# A nanobody on the strands and loops of a cupin barrel

The surface this nanobody covers is a patch of strands and loops on the cupin 2 conserved barrel domain protein from Thermovirga. Acidic side chains border a loop that offers proline, valine and tyrosine for packing, along with backbone groups for hydrogen bonding.

Target sequence: MKKGNFYLMPEGEKGQEIIEKLLENQAMWIERITSFGSKTPEGVWYDQDTDEWVLLVKGRAQLEFEDGFLLDLNEGDWVFIPAGERHRVTYTSFDPSCLWLAIHMKKPGERP

Starting nanobody: EVQLVESGGGLVQAGGSLRLSCVASGIDFSLKISAWYRQPPGNERDWVATIQNKKANYADSVKGRFTVSRDNAKNTLYLQMNSLEPEDTATYYCWDQRIFIWGQGTLVTVSS

In silico complex, binder last:
């Protein structure tokens, strides 16, 4: 049995982001992500081979998708990002810091 | 005490080659998305290359001359730089998604 408190966030410096894997099995893994006003640096796009469901538990953020679409997220908003859909984080708040719950769903069969 | 340490910079003649290394310490697991950036003297930091899921992307100015690679067992990111030009003179920085911090950089000087 494993137990934790999602709100007991790690400490970090402005501009940082901390990613913690909470649970993993053959089908999926769960991450807690704490963003301290960080954003994805220029030239980097997240392009994952897993489907991702992500909830913004605290803070405010903005995502950018490859077609230029900007998605503003407020506390409580969630988004489903299919595998291969390129995205980046253009903004995360720092007072309060952002707290994210992400679920990555593995595809059956071969890994890339 | 999580760190990124770049090394392998130096003085090289145009047409020469260098191999840069970036070692992540304090974390003993695979890097997911990593990138190289460079800052020419008196200029802003520019994106050079990204590696994600064994796929690499390059800035147009370095395509065909630079190769990014990663050795997960050694927790090390590499940048092989061939056919170097004076315009490649810069301080080179690595960035890694899991650490989300910047190192001190390594200086590459390409002489005519």
């Amino acid at each position: 049995m494993k137990k934790g408190n999602f709100y007991l966030m790690p400490e970090g410096e402005k501009g940082q982001e901390i990613i913690e894997k909470l649970l993993e099995n053959q089908a999926m893994w769960i991450e807690r992500i704490t963003s301290f006003g960080s954003k994805t640096p220029e030239g980097v796009w997240y392009d994952q081979d897993t489907d991702e469901w992500v909830l913004l538990v605290k803070g405010r953020a903005q995502l950018e998708f490859e077609d230029g679409f900007l998605l503003d997220l407020n506390e409580g908003d969630w988004v489903f990002i299919p595998a291969g859909e390129r995205h980046r984080v253009t903004y995360t708040s720092f007072d309060p810091s952002c707290l994210w719950l992400a679920i990555h769903m593995k595809k059956p069969g071969e890994r890339p | 005490e999580v760190q990124l340490v770049e090394s392998g910079g130096g003085l090289v003649q145009a047409g020469g080659s260098l191999r840069l290394s970036c070692v992540a310490s304090g974390i003993d697991f695979s890097l997911k998305i990593s990138a190289w950036y460079r800052q020419p003297p008196g200029n802003e930091r520019d994106w050079v290359a990204t590696i994600q899921n064994k796929k690499a992307n390059y800035a147009d100015s370095v395509k065909g001359r630079f190769t990014v690679s990663r050795d997960n067992a050694k927790n090390t990111l590499y940048l092989q730089m061939n056919s170097l030009e004076p315009e490649d003179t810069a301080t080179y920085y690595c960035w890694d998604q899991r650490i989300f911090i910047w190192g001190q950089g390594t200086l590459v000087t390409v002489s005519s």

Every structure and outcome here comes from computer prediction, with none measured. Numbering runs sequentially along each chain, without an antibody scheme. Each variant edits the incumbent, the best design so far, and is compared with it.

## CDR3 and the loop beside it

The first variant carries F100R, replacing a CDR3 phenylalanine that rests against target E17 and S38. It ranks lower than the starting design. No reliable binding geometry emerges, so the nearby glutamate apparently does not make arginine a good substitute.

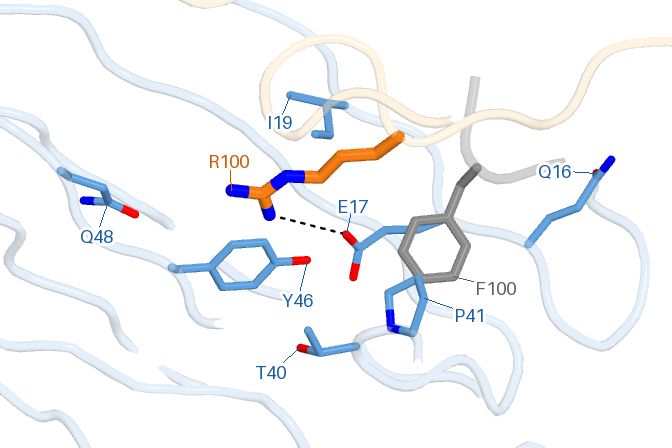
F100R near target Q16, E17 and Y46, with the old side chain gray, the new one orange and target residues blue. In every panel, a dashed line is a polar contact in that particular model; the discussion ignores those that don't recur across predictions.

W95Y and F100N together alter that phenylalanine and a CDR3 tryptophan lying on target P41 and V44. The pair is predicted to be damaging. The complex is too uncertain to interpret, and neither edit can be singled out.

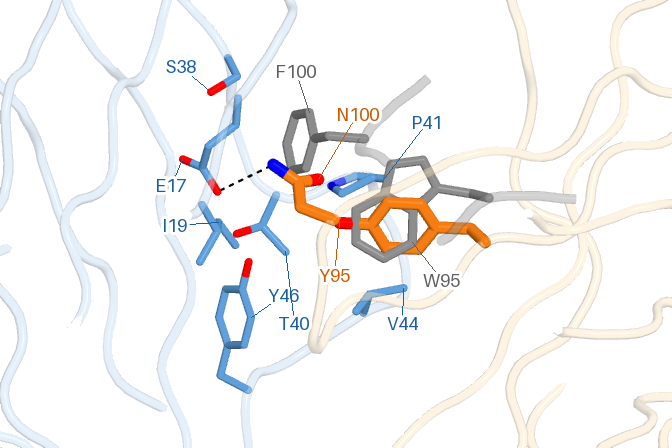
W95Y and F100N among target E17, S38, P41 and V44.

F100E puts an acid in place of the ring against target E17 and S38. This variant is predicted to bind more weakly, and its placement is unresolved. Repulsion from E17 is possible, but since both charges fare poorly, loss of the ring is the simpler explanation.

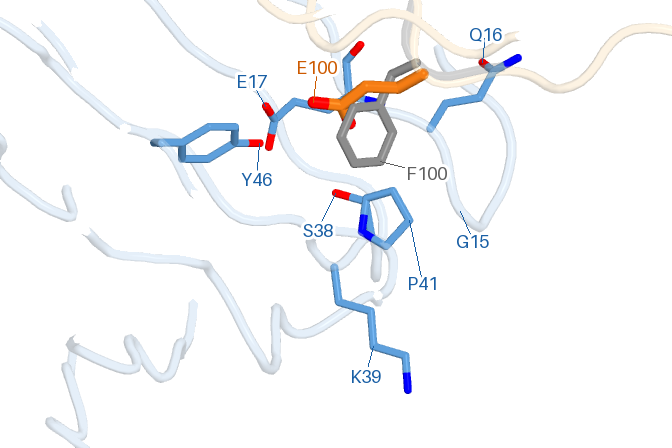
F100E, laid onto the incumbent's pose, near target Q16, E17 and S38.

## CDR1 and CDR3 along the strands

K32Y replaces a CDR1 lysine salt-bridged to target E31, while I99A shortens a CDR3 residue that grazes target E17. The variant ranks higher and becomes the incumbent, with both edits carried forward.

Y32 hydrogen-bonds to target E31, and A99 still only brushes E17. Elsewhere, binder Y37 gains packing on target V44, and binder T50 loses its hydrogen bond to the backbone of target G43. Tyrosine may help by keeping a polar link while adding a broad packing face, though the credit cannot be divided between the edits.

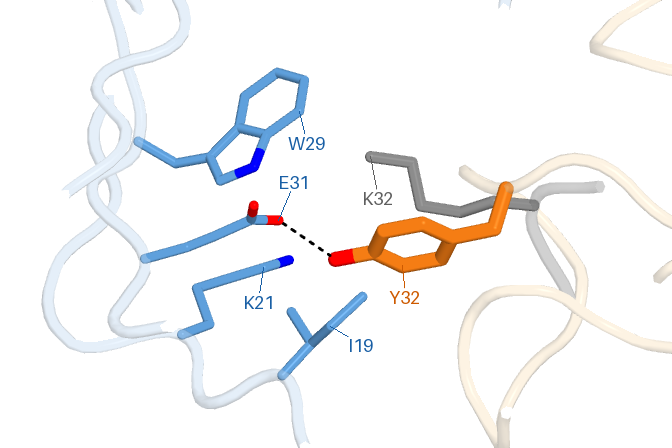
K32Y beside target I19, K21, W29 and E31.

F100T substitutes a small, branched side chain for the ring, which in this incumbent covers target Q16, E17 and S38. The edit is predicted to be damaging. Threonine packs only on E17, and binder Y37 loses its contact with target V44. The short side chain probably cannot span the patch.

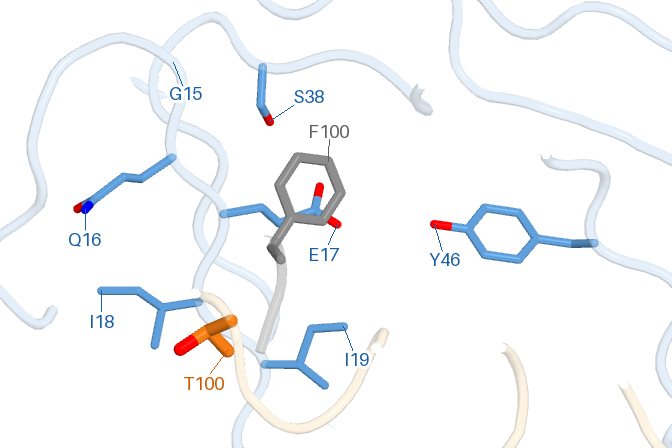
F100T facing target Q16, E17 and S38.

W95V and F100L exchange aromatic for aliphatic side chains, the former over target P41 and V44, the latter over Q16, E17 and S38. The variant ranks far lower. With no dependable complex to inspect, the inference is only that hydrophobicity alone cannot replace both rings at once.

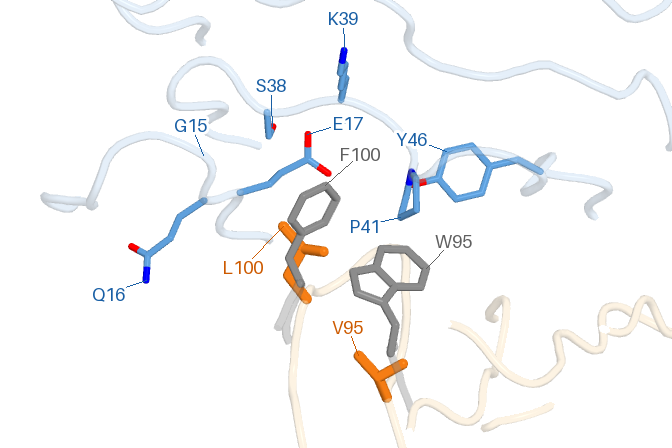
W95V and F100L near target Q16, E17, S38 and P41.

## CDR2 and the central aromatic contacts

K54D reverses the charge of a CDR2 residue with no persistent target contact. Weaker binding is predicted. The aspartate finds no partner either, so contacts do not explain the result, although longer-range repulsion from this acidic surface could contribute.

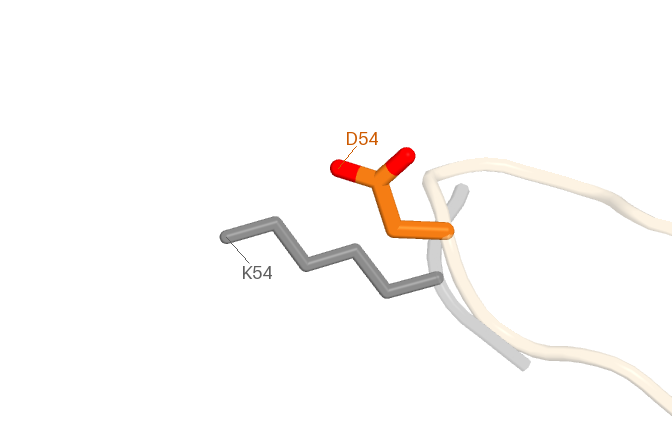
K54D, with no target residue close enough to be drawn.

K55Y removes a CDR2 salt bridge to target D47, and is combined with W95Y over target P41 and V44. Together they are predicted to be severely damaging. The nanobody cannot be placed with confidence, and either the lost charge or the smaller ring could be responsible.

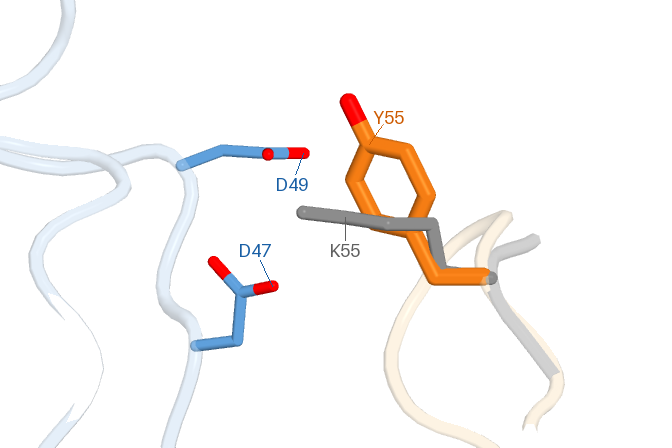
K55Y, laid onto the incumbent's pose, beside target D47 and D49.

F100Q offers a flexible amide where the phenyl ring meets target Q16, E17 and S38. It ranks far below the incumbent and yields no trustworthy arrangement. Hydrogen-bonding capacity seems a poor exchange for a rigid nonpolar face here.

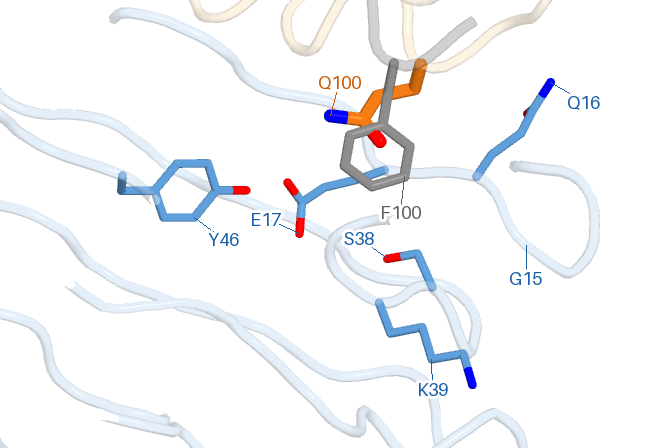
F100Q near target Q16, E17 and S38.

N57L replaces a CDR2 asparagine that hydrogen-bonds to target R86. The variant is predicted to bind more weakly. Leucine only skims R86, and binder Y37 loses its packing on target V44, although binder W47 gains packing on target E42 and binder T50 regains its bond to the target G43 backbone. The likely cost is the loss of an acceptor for the arginine.

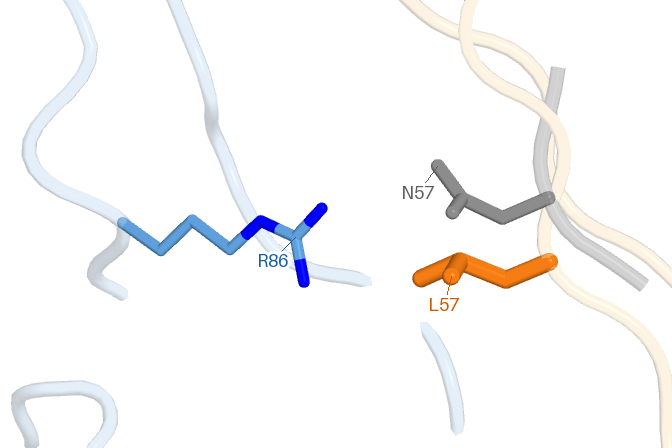
N57L next to target R86.

W95Y now appears alone, changing the ring that covers target P41 and V44. It is predicted to be highly damaging, and no settled binding mode results. Tryptophan's larger, fused ring system probably covers this loop in a way tyrosine cannot. This edit could by itself account for the result of its pairing with K55Y, so the value of binder K55 remains open.

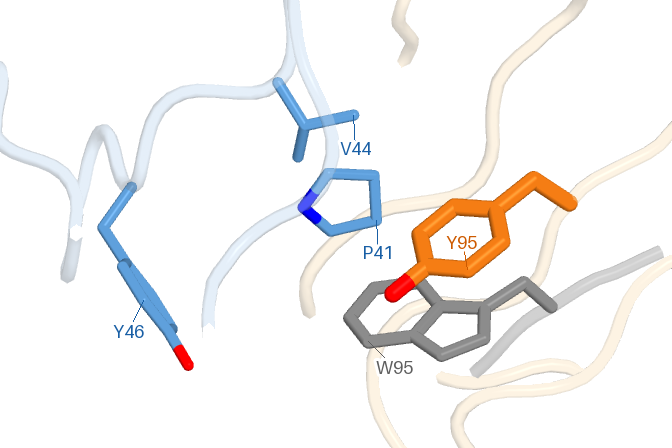
W95Y over target P41, V44 and Y46.

## CDR1 at the edge of the site

S30E lengthens and charges a CDR1 serine that has no lasting contact with the target. The variant is predicted to bind much more tightly and takes over as the incumbent.

E30 forms a salt bridge with target K21, and binder K55 gains a hydrogen bond to the backbone of target D47. The glutamate also lies near the like charge of target E24, but the new ion pair appears to outweigh that. Set beside K54D, this suggests that an added acid is more useful when it has a basic partner within reach.

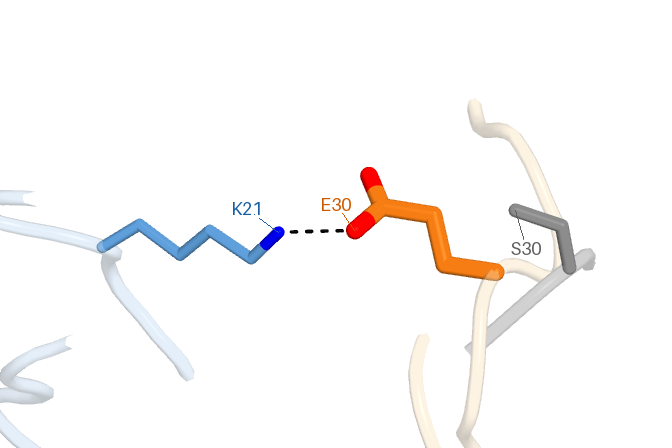
S30E beside target K21.

Y32G removes the side chain that packs on target I19 and E31 and hydrogen-bonds to E31. The variant ranks far lower. Glycine holds no contact, binder E30 moves away from target K21 and E24, losing its salt bridge, and binder L31 no longer packs on target W29. The tyrosine therefore seems to position its CDR1 neighbours as well as making contacts of its own.

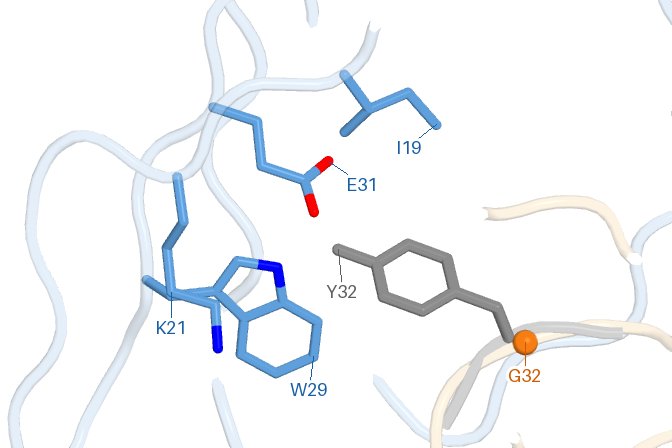
Y32G among target I19, K21, W29 and E31.

## CDR3 and the flanking loop contacts

F100S leaves a small hydroxyl side chain in place of the ring on target Q16, E17 and S38. Much weaker binding is predicted.

Serine still touches Q16 and E17 and forms a backbone-to-backbone hydrogen bond with E17, while binder Q97 and R98 gain contacts with target I19. However, the S38 contact disappears, as do binder T50's packing on target V44, binder N53's packing on target D49 and binder K55's bond to the target D47 backbone. Without the ring, the nanobody may shift toward the strand at CDR2's expense.

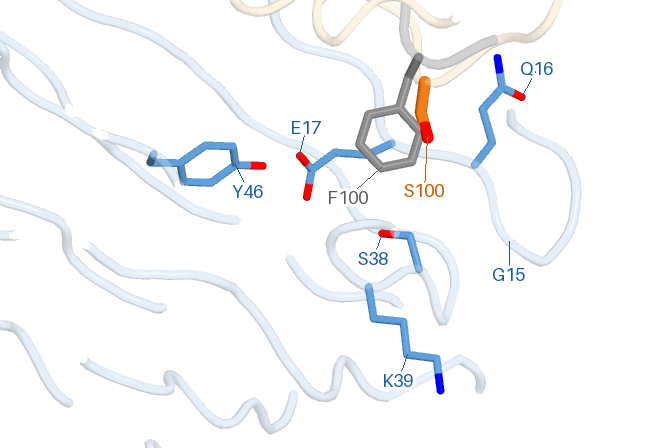
F100S facing target Q16, E17 and S38.

I33H changes a CDR1 isoleucine seated on target V44 and Y46, and F100R replaces the ring on target Q16, E17 and S38. This combination ranks far lower, with no credible docking position. Histidine may be too polar for that hydrophobic seat, but F100R was unfavourable alone in the starting design, so I33H cannot be judged separately.

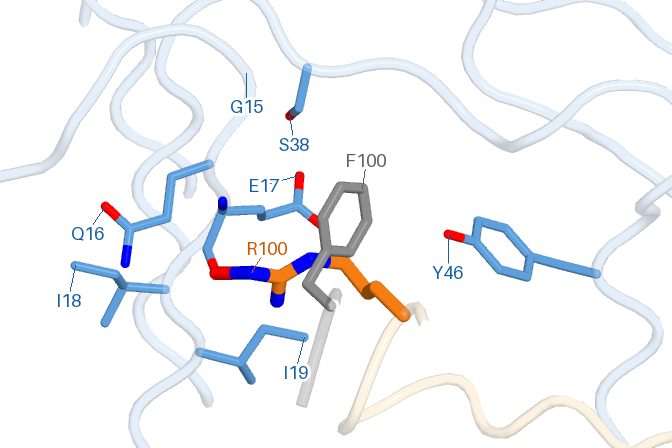
F100R near target Q16, E17 and S38.

F100H keeps an aromatic ring against target Q16, E17 and S38, but a smaller, more polar one. It is predicted to be strongly damaging. Histidine packs on and hydrogen-bonds to E17 but gives up Q16 and S38. Binder N53 gains a hydrogen bond to target D49, while binder T50 loses target V44 and binder K55 loses its bond to the target D47 backbone. Broad nonpolar coverage appears to matter more here than an added hydrogen bond.

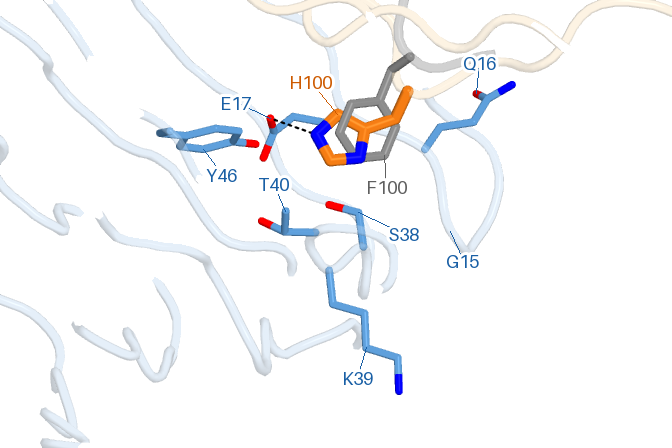
F100H beside target Q16, E17 and S38.

T50D introduces an acid at a CDR2 threonine that packs on target V44. The edit is predicted to be advantageous and is kept. Aspartate makes only glancing contact with target G43 and V44. Farther away, binder R98 gains a hydrogen bond to the backbone of target I19, and binder E30 is no longer close to target E24. The local contacts do not explain the gain, which may reflect a small repositioning of the nanobody.

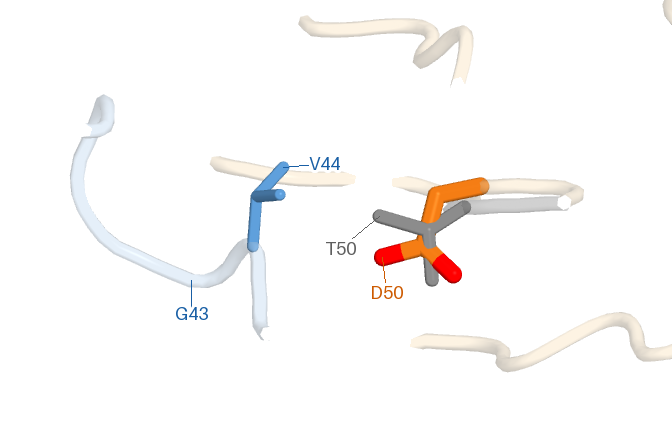
T50D near target G43 and V44.

## The assembled interface

The best design carries S30E, K32Y, T50D and I99A. It ranks far higher than the start, and its interface is modelled with confidence.

Final nanobody: EVQLVESGGGLVQAGGSLRLSCVASGIDFELYISAWYRQPPGNERDWVADIQNKKANYADSVKGRFTVSRDNAKNTLYLQMNSLEPEDTATYYCWDQRAFIWGQGTLVTVSS

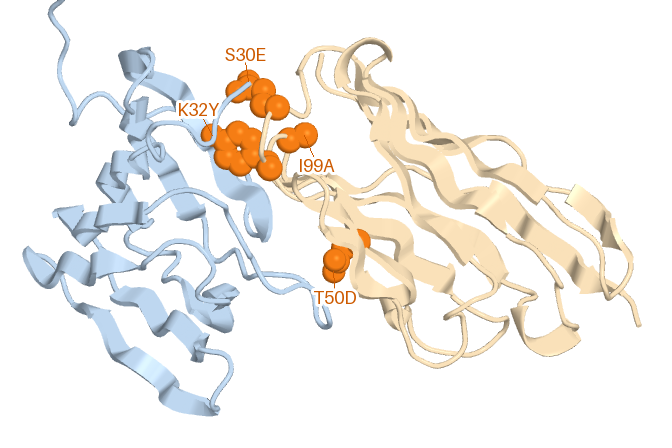
The whole final complex, with the target pale blue, the binder pale orange and side chains that differ from the start as orange spheres.

## What the target asks of a binder

The predictions favor aromatic side chains at the binder's main packing sites: W95 on target P41 and V44, F100 across target Q16, E17 and S38, and Y32 on target I19 and E31, where it also hydrogen-bonds to E31 and W29. Binder I33, Y37 and W102 add packing on the target's P41–Y46 loop, though none was tested alone.

Around this core, the predictions favor glutamate at binder position 30 to meet target K21, asparagine over leucine at 57 near target R86, and aspartate at 50 for less clear reasons. Binder K55 pairs with target D47 and D49, but its importance is not isolated.

They disfavor shrinking W95 to tyrosine, removing the side chain of Y32, placing aspartate at binder position 54, and trading F100 for a charged, polar or small residue, even one that adds a hydrogen bond.